# Nanobody variants against a Bryobacterales archemetzincin

The target was archemetzincin, a member of a zinc metalloprotease family, from a Bryobacterales bacterium. The site consisted mostly of loops, bordered by a strand and a helix. All structures and binding effects described here were inferred by computation, and none was observed experimentally.

Target sequence: MRRLDRRFDPQAAYDITRRQYGSALLLRRLVEAAPPGAVKILGLTEHDLFIPMLSFLFGQAQVGGVAALVSLARLRPEFHGWPPEPALLRERARKECFHELGHAFGLVHCEDRGCVMSLSTALAQVDAKRAEYCQDCQALLPRAGFGSEDQ

Starting nanobody (VHH): QVQLQESGGGLVQAGSSLRLACAATGSSLKLYIVGWYRQAPGKQRGMVAIIFDDGSTMYADSVKGRFTISRDNAKNTVYLQMNSLKPEDTATYYCHAYDLYLNVNDDDDYEYWGQGTQVTVSS

Here is the predicted structure of the unmutated complex.
């Protein structure tokens, strides 16, 4: 896995009424920014995300695609009026990164609420699940898995 | 491309039930988020119910306990069962589908709306 220090102007994705950024456009920009030959690209953003159906989301990815996007905004305790807690933010971010990368590797949402691939529509659901793929989801991941030589 | 067709609307008395259907052609709705939205005259379009790809649901407070959204992937159709209808439920009801995973070509849309079906609830 390589870190890319690339930035793009997210203003085209901004919705002034919502004061949020459209995740679909940002994800598309990540796909366009992926280096040739990249297996997967993961974008982290401080911006709060939405899709038309929802008031917000924690992240988005193409199933079987190259790009995954995670927002840290609502994962931060301070977004919700609590003091900062770096260890909690890191654990929440780890879960959401595994979730969105799982989509990029072909996984869909899982019905096992403890699986990292379960759908989370509230922060409490993120906190309740493990940063682990359940046995069934793990079995569906490519045998080369995360950390293939192409990452 | 997905094409959405709503059906099942009509004029009913308060307290009655209706079942709306949103049938899709062109692509499977299996991996879409699908929702019902409604718009009454002079009001903004508002969410009524959403069903996610994993089968979980979300409802507006005004319909919770009275309306049920469900999905039949074999028929490529999403339903809204509306019980205990009230005059304030009168609106045009729209089906909305969003490709959560953005599995579209550059030329395709990732969200689709139906044409709407009218529900009128008389007192």
């Amino acid at each position: 896995m390589r870190r890319l220090d690339r930035r793009f102007d997210p203003q085209a994705a901004y919705d002034i009424t919502r004061r949020q950024y459209g995740s679909a456009l940002l994800l598309r920009r990540l796909v366009e920014a992926a280096p040739p030959g990249a297996v997967k690209i993961l974008g982290l953003t401080e911006h709060d995300l939405f899709i038309p159906m929802l008031s917000f989301l924690f992240g988005q990815a193409q199933v079987g695609g190259v790009a995954a996007l995670v927002s840290l905004a609502r994962l931060r305790p301070e977004f919700h009026g609590w003091p900062p807690e770096p260890a909690l933010l890191r654990e929440r971010a780890r879960k959401e990164c595994f979730h969105e990368l799982g989509h990029a590797f072909g996984l869909v949402h899982c019905e096992d609420r403890g699986c990292v691939m379960s759908l989370s529509t509230a922060l409490a659901q993120v906190d309740a699940k493990r940063a682990e793929y359940c046995q069934d989801c793990q079995a569906l991941l490519p045998r080369a898995g995360f950390g293939s030589e192409d990452q | 491309q997905v094409q959405l067709q709503e059906s099942g609307g009509g004029l009913v008395q308060a307290g009655s039930s209706l079942r709306l259907a949103c049938a899709a052609t062109g692509s499977s709705l299996k991996l879409y988020i699908v929702g019902w939205y409604r718009q009454a005259p002079g009001k903004q379009r508002g969410m009524v119910a959403i069903i996610f790809d994993d089968g979980s649901t979300m409802y507006a407070d005004s319909v919770k306990g009275r309306f049920t959204i469900s999905r039949d992937n074999a028929k490529n159709t999403v339903y809204l069962q509306m019980n205990s209808l009230k005059p304030e439920d009168t609106a045009t009801y729209y089906c909305h589908a969003y490709d959560l995973y953005l599995n579209v070509n550059d030329d395709d849309d990732y969200e689709y709306w139906g044409q709407g079906t009218q529900v009128t609830v008389s007192s």

Numbering is sequential along each chain and follows no antibody scheme. At the start, binder I33, Y37, I50, H96 and Y98 surrounded target M53. CDR2 lay against target L54, H109, L119 and T121, while CDR3 extended across target Q60 and V63 to A24 and L27. The parent sequence means the best design so far, initially the starting nanobody. Mutations were carried forward only where stated.

1. Y101G in CDR3, compared with the parent sequence, produced looser predicted binding. The tyrosine had rested against target V63 and H103 and hydrogen-bonded to H109, whereas glycine only grazed V63. Having no side chain at all may also have left the loop too flexible.

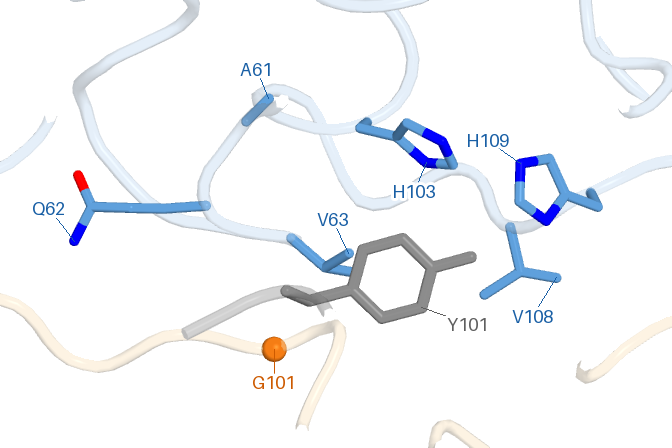
Y101G near target V63, H103 and H109, with the old side chain in gray, the new residue in orange and target residues in blue. Dashes in these pictures mark polar contacts in a single prediction; the description keeps to bonds found in a majority of the models.

2. Y98F in CDR3 was evaluated, and the variant was modelled as a looser binder than the parent sequence. The ring still met target I51, P52 and M53, suggesting that the missing hydroxyl mattered. Binder Y110 gained contact with target R28, but binder Y37 lost its hydrogen bond to the target M53 backbone and binder E111 left target P52.

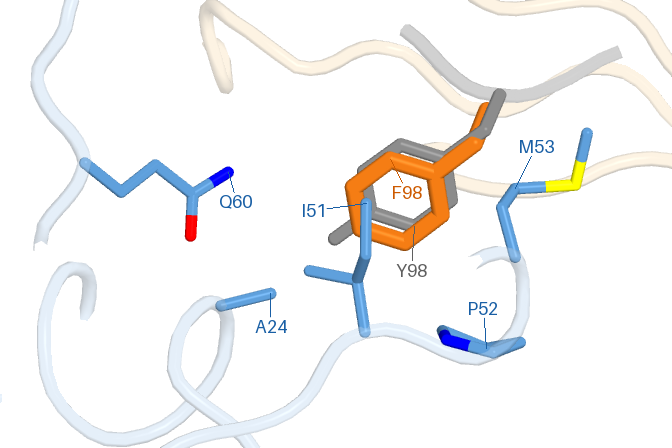
Y98F beside target I51, P52, M53 and Q60.

3. Judged against the parent sequence, F52S+H96Y+L102Y conferred greatly diminished predicted binding. Binder F52 had covered target L54, L119 and T121, binder H96 had met target P52 and M53, and binder L102 had lain against target A24, L27 and Q60. The variant could not be placed reliably, so its contacts were unknown and no single mutation could be blamed.

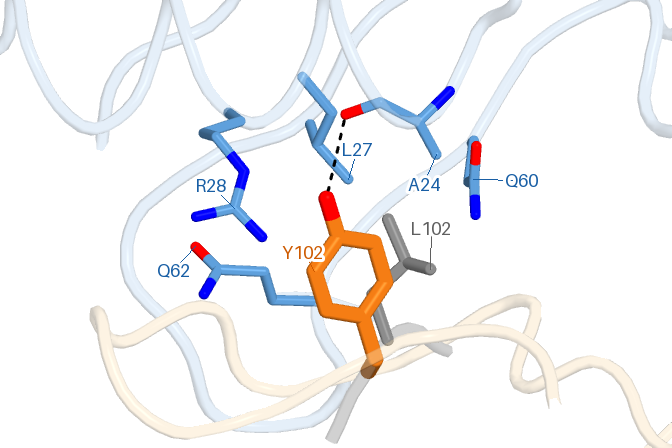
L102Y with target A24, L27, Q60 and Q62.

4. With D54N+D106E+Y110R present, the binder's hold was predicted to loosen. In CDR2, residue 54 traded target L119 for H109. In CDR3, residue 106 lost a faint contact with target R28, and arginine at 110 only brushed target A24 and Q60, where tyrosine had sat firmly against A24. Poorer packing may have contributed, though the mutations were not separated.

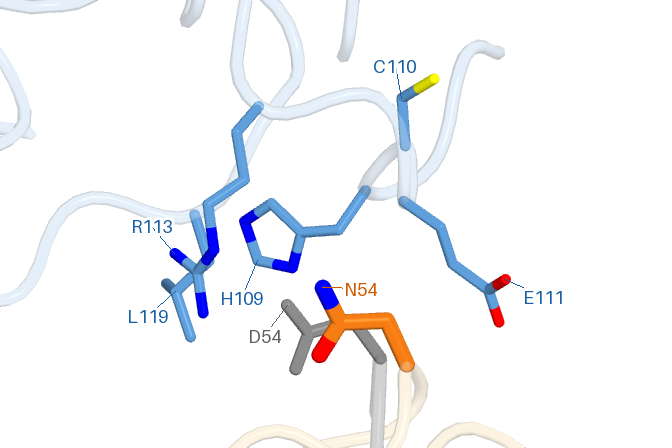
D54N near target H109, R113 and L119.

5. D108W in CDR3 produced tighter predicted binding than the parent sequence. The aspartate had made no lasting contact, while tryptophan lay against R28 and V31 of the target helix. Its broad ring probably suited the valine and the aliphatic stem of the arginine. Binder M58 also gained target L54, although the binder's Y37 hydrogen bond and E111 contact were lost. This variant became the parent sequence.

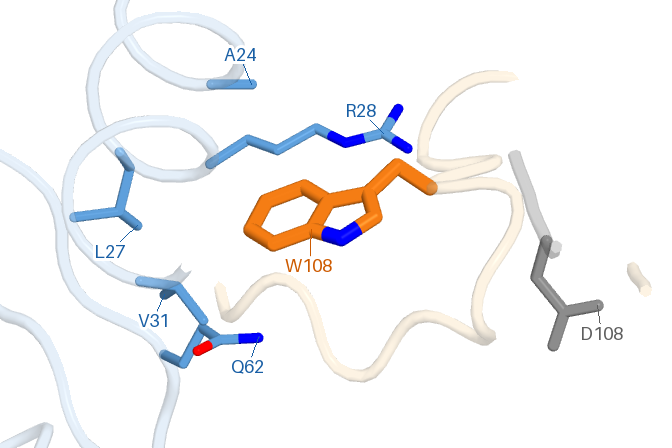
D108W with target L27, R28 and V31, the old binder superimposed on the new pose.

6. The mutation evaluated was W108Q, and the result was a looser binder in the prediction. Glutamine scarcely reached target R28 and gave up V31, consistent with a need for a large nonpolar surface there. Among other shifts, hydrogen bonds disappeared from binder Y98 to target Q60 and from binder Y101 to the target H109 backbone.

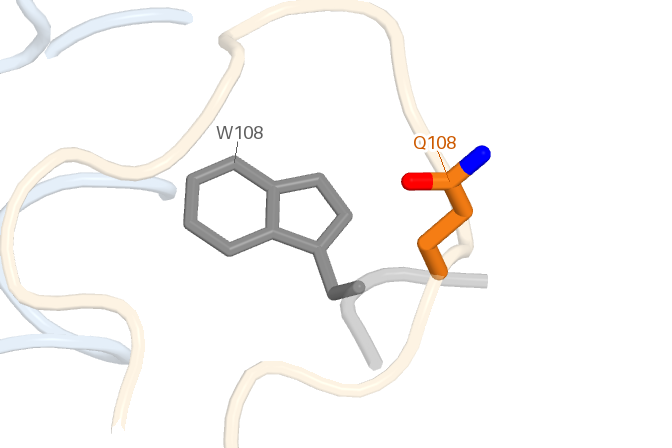
W108Q, with the old binder superimposed on the new pose and no target residue near enough to draw.

7. Relative to the parent sequence, L100F+Y101E+D106S conferred much weaker computed binding. Binder F100 met target H103 and H109 but lacked the earlier backbone hydrogen bond to target Q60. Binder E101 kept target V63 while losing H103, V108 and H109, and binder S106 made no stable contact. Binder L102 also left target A24 and L27, so the mutations together may have unseated part of CDR3.

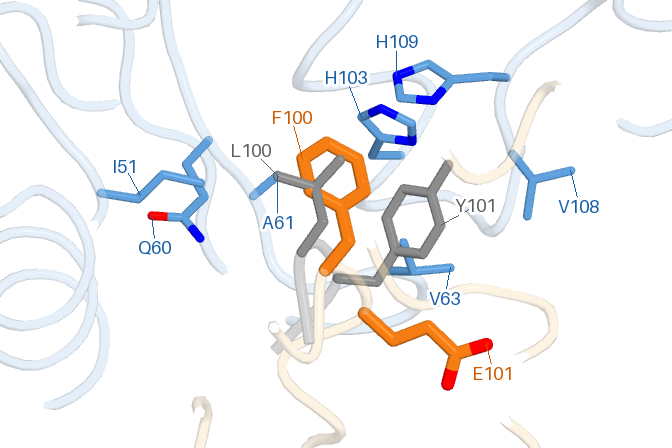
L100F+Y101E among target Q60, V63, H103 and H109.

8. Once L100G was present, the hold on the target was expected to loosen. The backbone hydrogen bond to target Q60 survived, so the contacts did not explain the result. Extra flexibility in CDR3 was one possible cause.

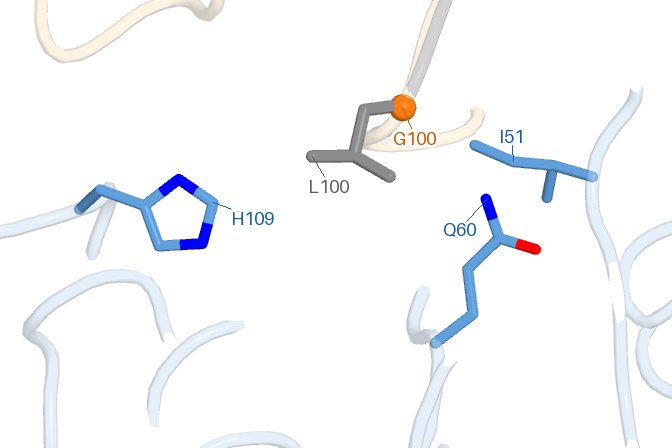
L100G near target I51, Q60 and H109.

9. W108R, compared with the parent sequence, gave looser modelled binding. Arginine found no steady partner in place of target R28 and V31, perhaps because it lacked the ring and shared the charge of R28. The binder regained its Y37 hydrogen bond and E111 contact, but its losses included the backbone bond from L102 to target Q62.

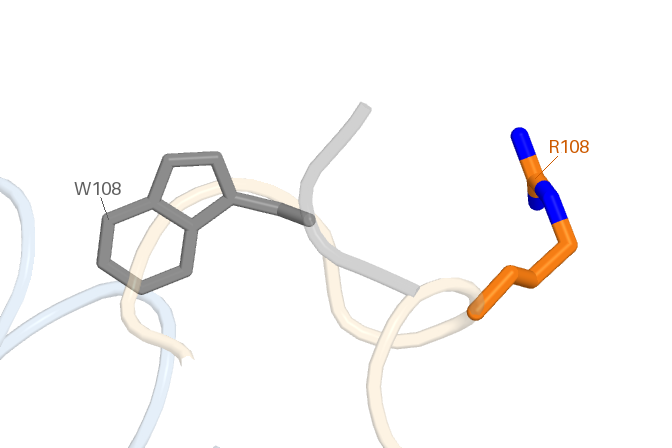
W108R, with the old binder overlaid on the new pose and no target residue within drawing range.

10. D53G in CDR2 was evaluated, and the variant was predicted to be a far looser binder. The aspartate had both touched and hydrogen-bonded to target H109, and glycine did neither. Binder D54 also lost its salt bridge to target R113 and its contact with L119, while binder L31 left target V108. D53 therefore seemed to anchor this whole edge of the interface.

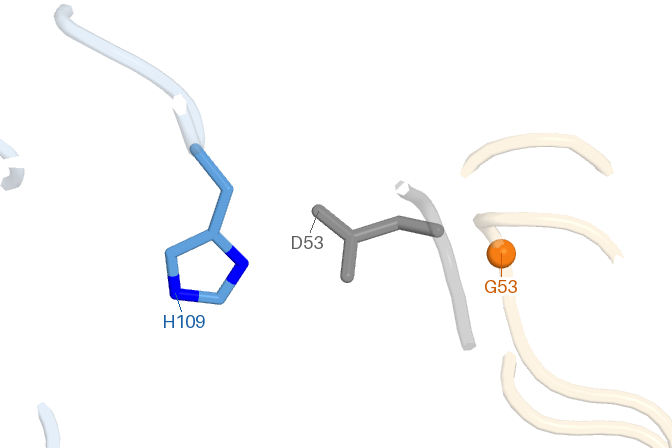
D53G beside target H109.

11. Judged against the parent sequence, Y98I+L100F+Y110H conferred sharply diminished predicted binding. The mutations removed the tyrosines facing target I51 to M53 and target A24, and enlarged the residue whose backbone bonded to target Q60. No dependable pose emerged to show which change mattered.

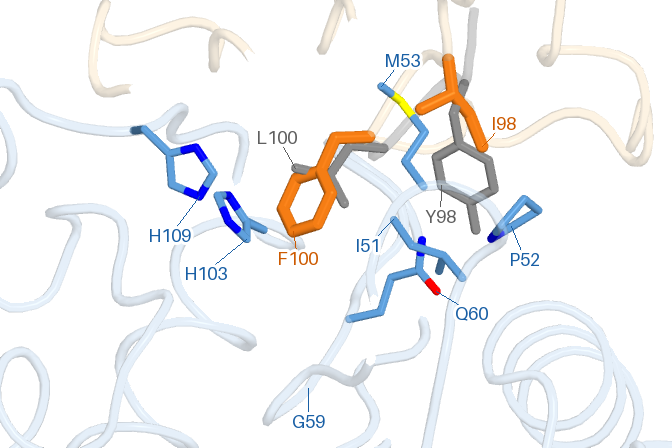
Y98I+L100F with target I51, P52, M53 and Q60.

12. With F52P+L100R+Y101L in place, the computed hold loosened greatly. Binder F52 had supplied a ring against target L54, L119 and T121, and binder Y101 another against target V63, H103, V108 and H109. Proline may have distorted CDR2 and arginine may have fitted poorly, but the pose was too uncertain to tell.

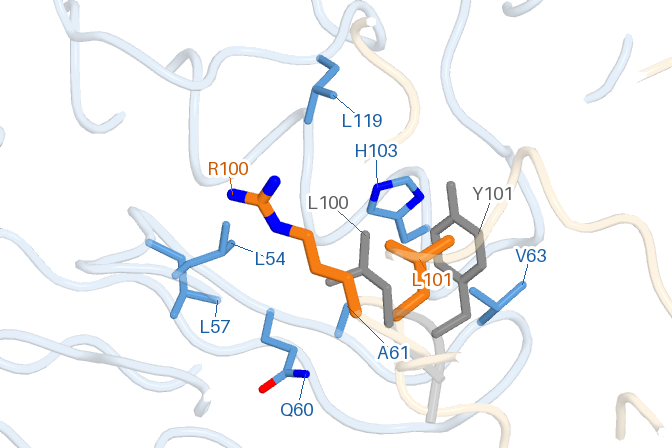
L100R+Y101L near target Q60, A61, V63 and H103.

13. Y101S produced tighter predicted binding than the parent sequence. Serine gave up target H103, V108 and H109 but kept the packing and backbone-to-backbone hydrogen bond with V63. New hydrogen bonds joined binder N103 to the target V63 backbone and the binder D106 backbone to target R28, although binder L100 lost its bond to target Q60 and binder Y37 its packing against target M53. A small side chain may have let the loop resettle without the floppiness of glycine. Y101S joined D108W in the parent sequence.

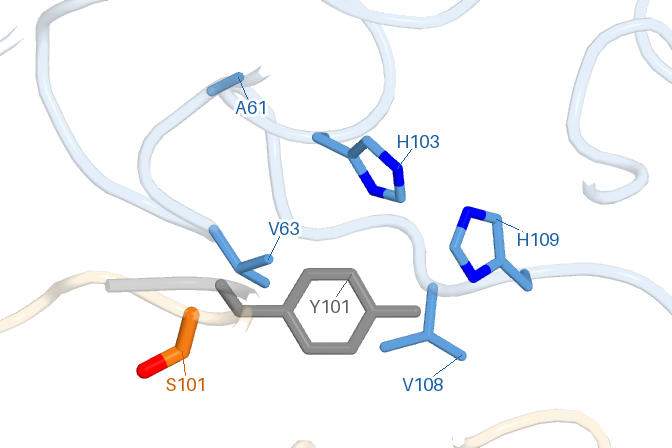
Y101S with target V63, H103, V108 and H109.

14. The mutation evaluated was D106V, and the variant was modelled as a much looser binder. Valine made no steady contact, and the backbone hydrogen bond to target R28 vanished, as did that from binder L102 to target Q62. Added contacts at target P52 and M53 did not compensate. The branched side chain may have altered the shape of the loop.

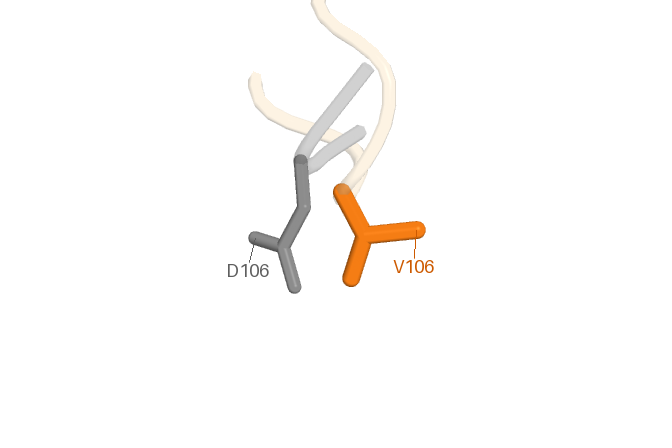
D106V, with no target residue close enough to show.

15. Against the parent sequence, L31N+L102I+N103D conferred far weaker predicted binding. Binder L31 in CDR1 had touched target V108, binder L102 had fitted among target A24, L27, Q60 and Q62, and binder N103 had bonded to the target V63 backbone. Without a trustworthy pose, the cause remained unresolved.

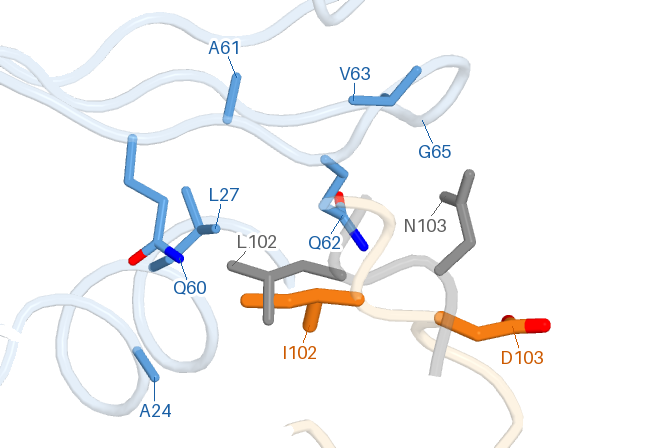
L102I+N103D among target A24, L27, Q62 and V63.

16. When F52V+Y98S+L100Y was present, the hold was predicted to loosen greatly. The binder lost the rings that had covered target L54 and L119 and target I51 to M53, and gained bulk where leucine had only skimmed the surface. Lost aromatic packing was a plausible cause, but the variant's placement was unreliable.

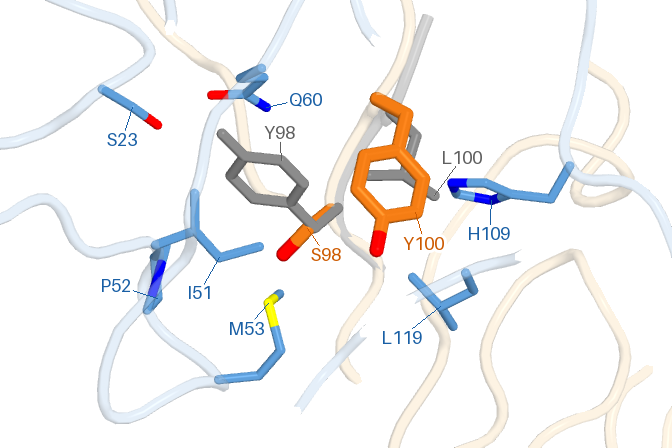
Y98S+L100Y near target I51, P52, M53 and Q60, the variant overlaid on the earlier design's pose.

17. I33F+L100I+E111D, compared with the parent sequence, produced tighter predicted binding. In CDR1, F33 kept target M53 and also reached L54 and H109. Binder I100 remained only lightly engaged, while binder D111 settled against target P52. Binder Y37 recovered its packing and hydrogen bond with target M53, and binder H96 replaced Y98 against target P52, though some contact with target V63 was lost. Fuller packing around the target M53 loop may explain the gain, but no mutation was tested alone. All were carried forward.

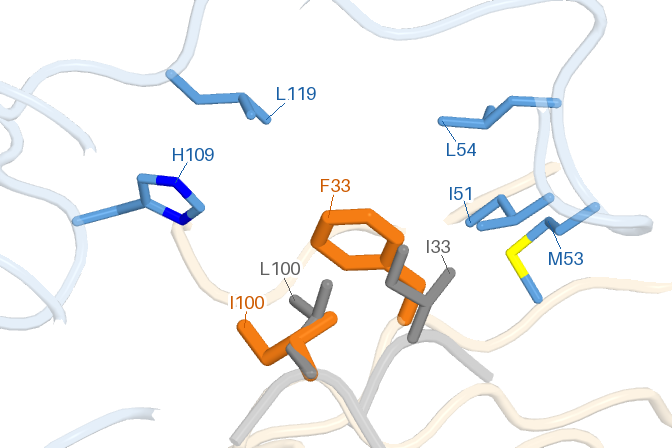
I33F+L100I with target I51, M53, L54 and H109.

The best design overall was I33F+L100I+Y101S+D108W+E111D. It was predicted to bind far better than the starting nanobody, and its interface was modelled with confidence.

Final sequence: QVQLQESGGGLVQAGSSLRLACAATGSSLKLYFVGWYRQAPGKQRGMVAIIFDDGSTMYADSVKGRFTISRDNAKNTVYLQMNSLKPEDTATYYCHAYDISLNVNDDWDYDYWGQGTQVTVSS

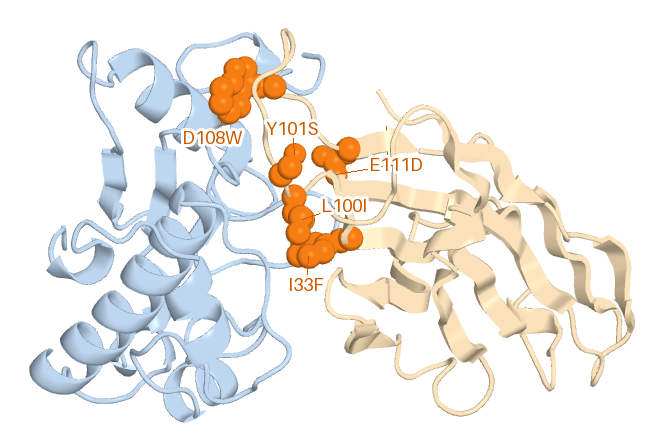
The final complex, with the target in pale blue, the binder in pale orange and side chains that differ from the start as orange spheres.

The predictions favored a binder that enclosed the target's I51 to L54 loop with aromatic and nonpolar side chains, here F33, Y37, I50, F52, H96 and Y98, with tyrosine preferred to phenylalanine at 98. They favored aspartate at binder 53 facing target H109, alongside a salt bridge from binder D54 to target R113. On the target helix, they favored tryptophan at binder 108 over aspartate, glutamine or arginine. Within CDR3, the preferred arrangement had a small serine at 101 and leucine at 102, their backbones bonded to target V63 and Q62, with an aliphatic residue at binder 100 and aspartate retained at 106. The binder changes to avoid were glycine at 53, 100 or 101, valine at 106 and, on the weaker evidence of combined mutations, replacement of F52 or L102.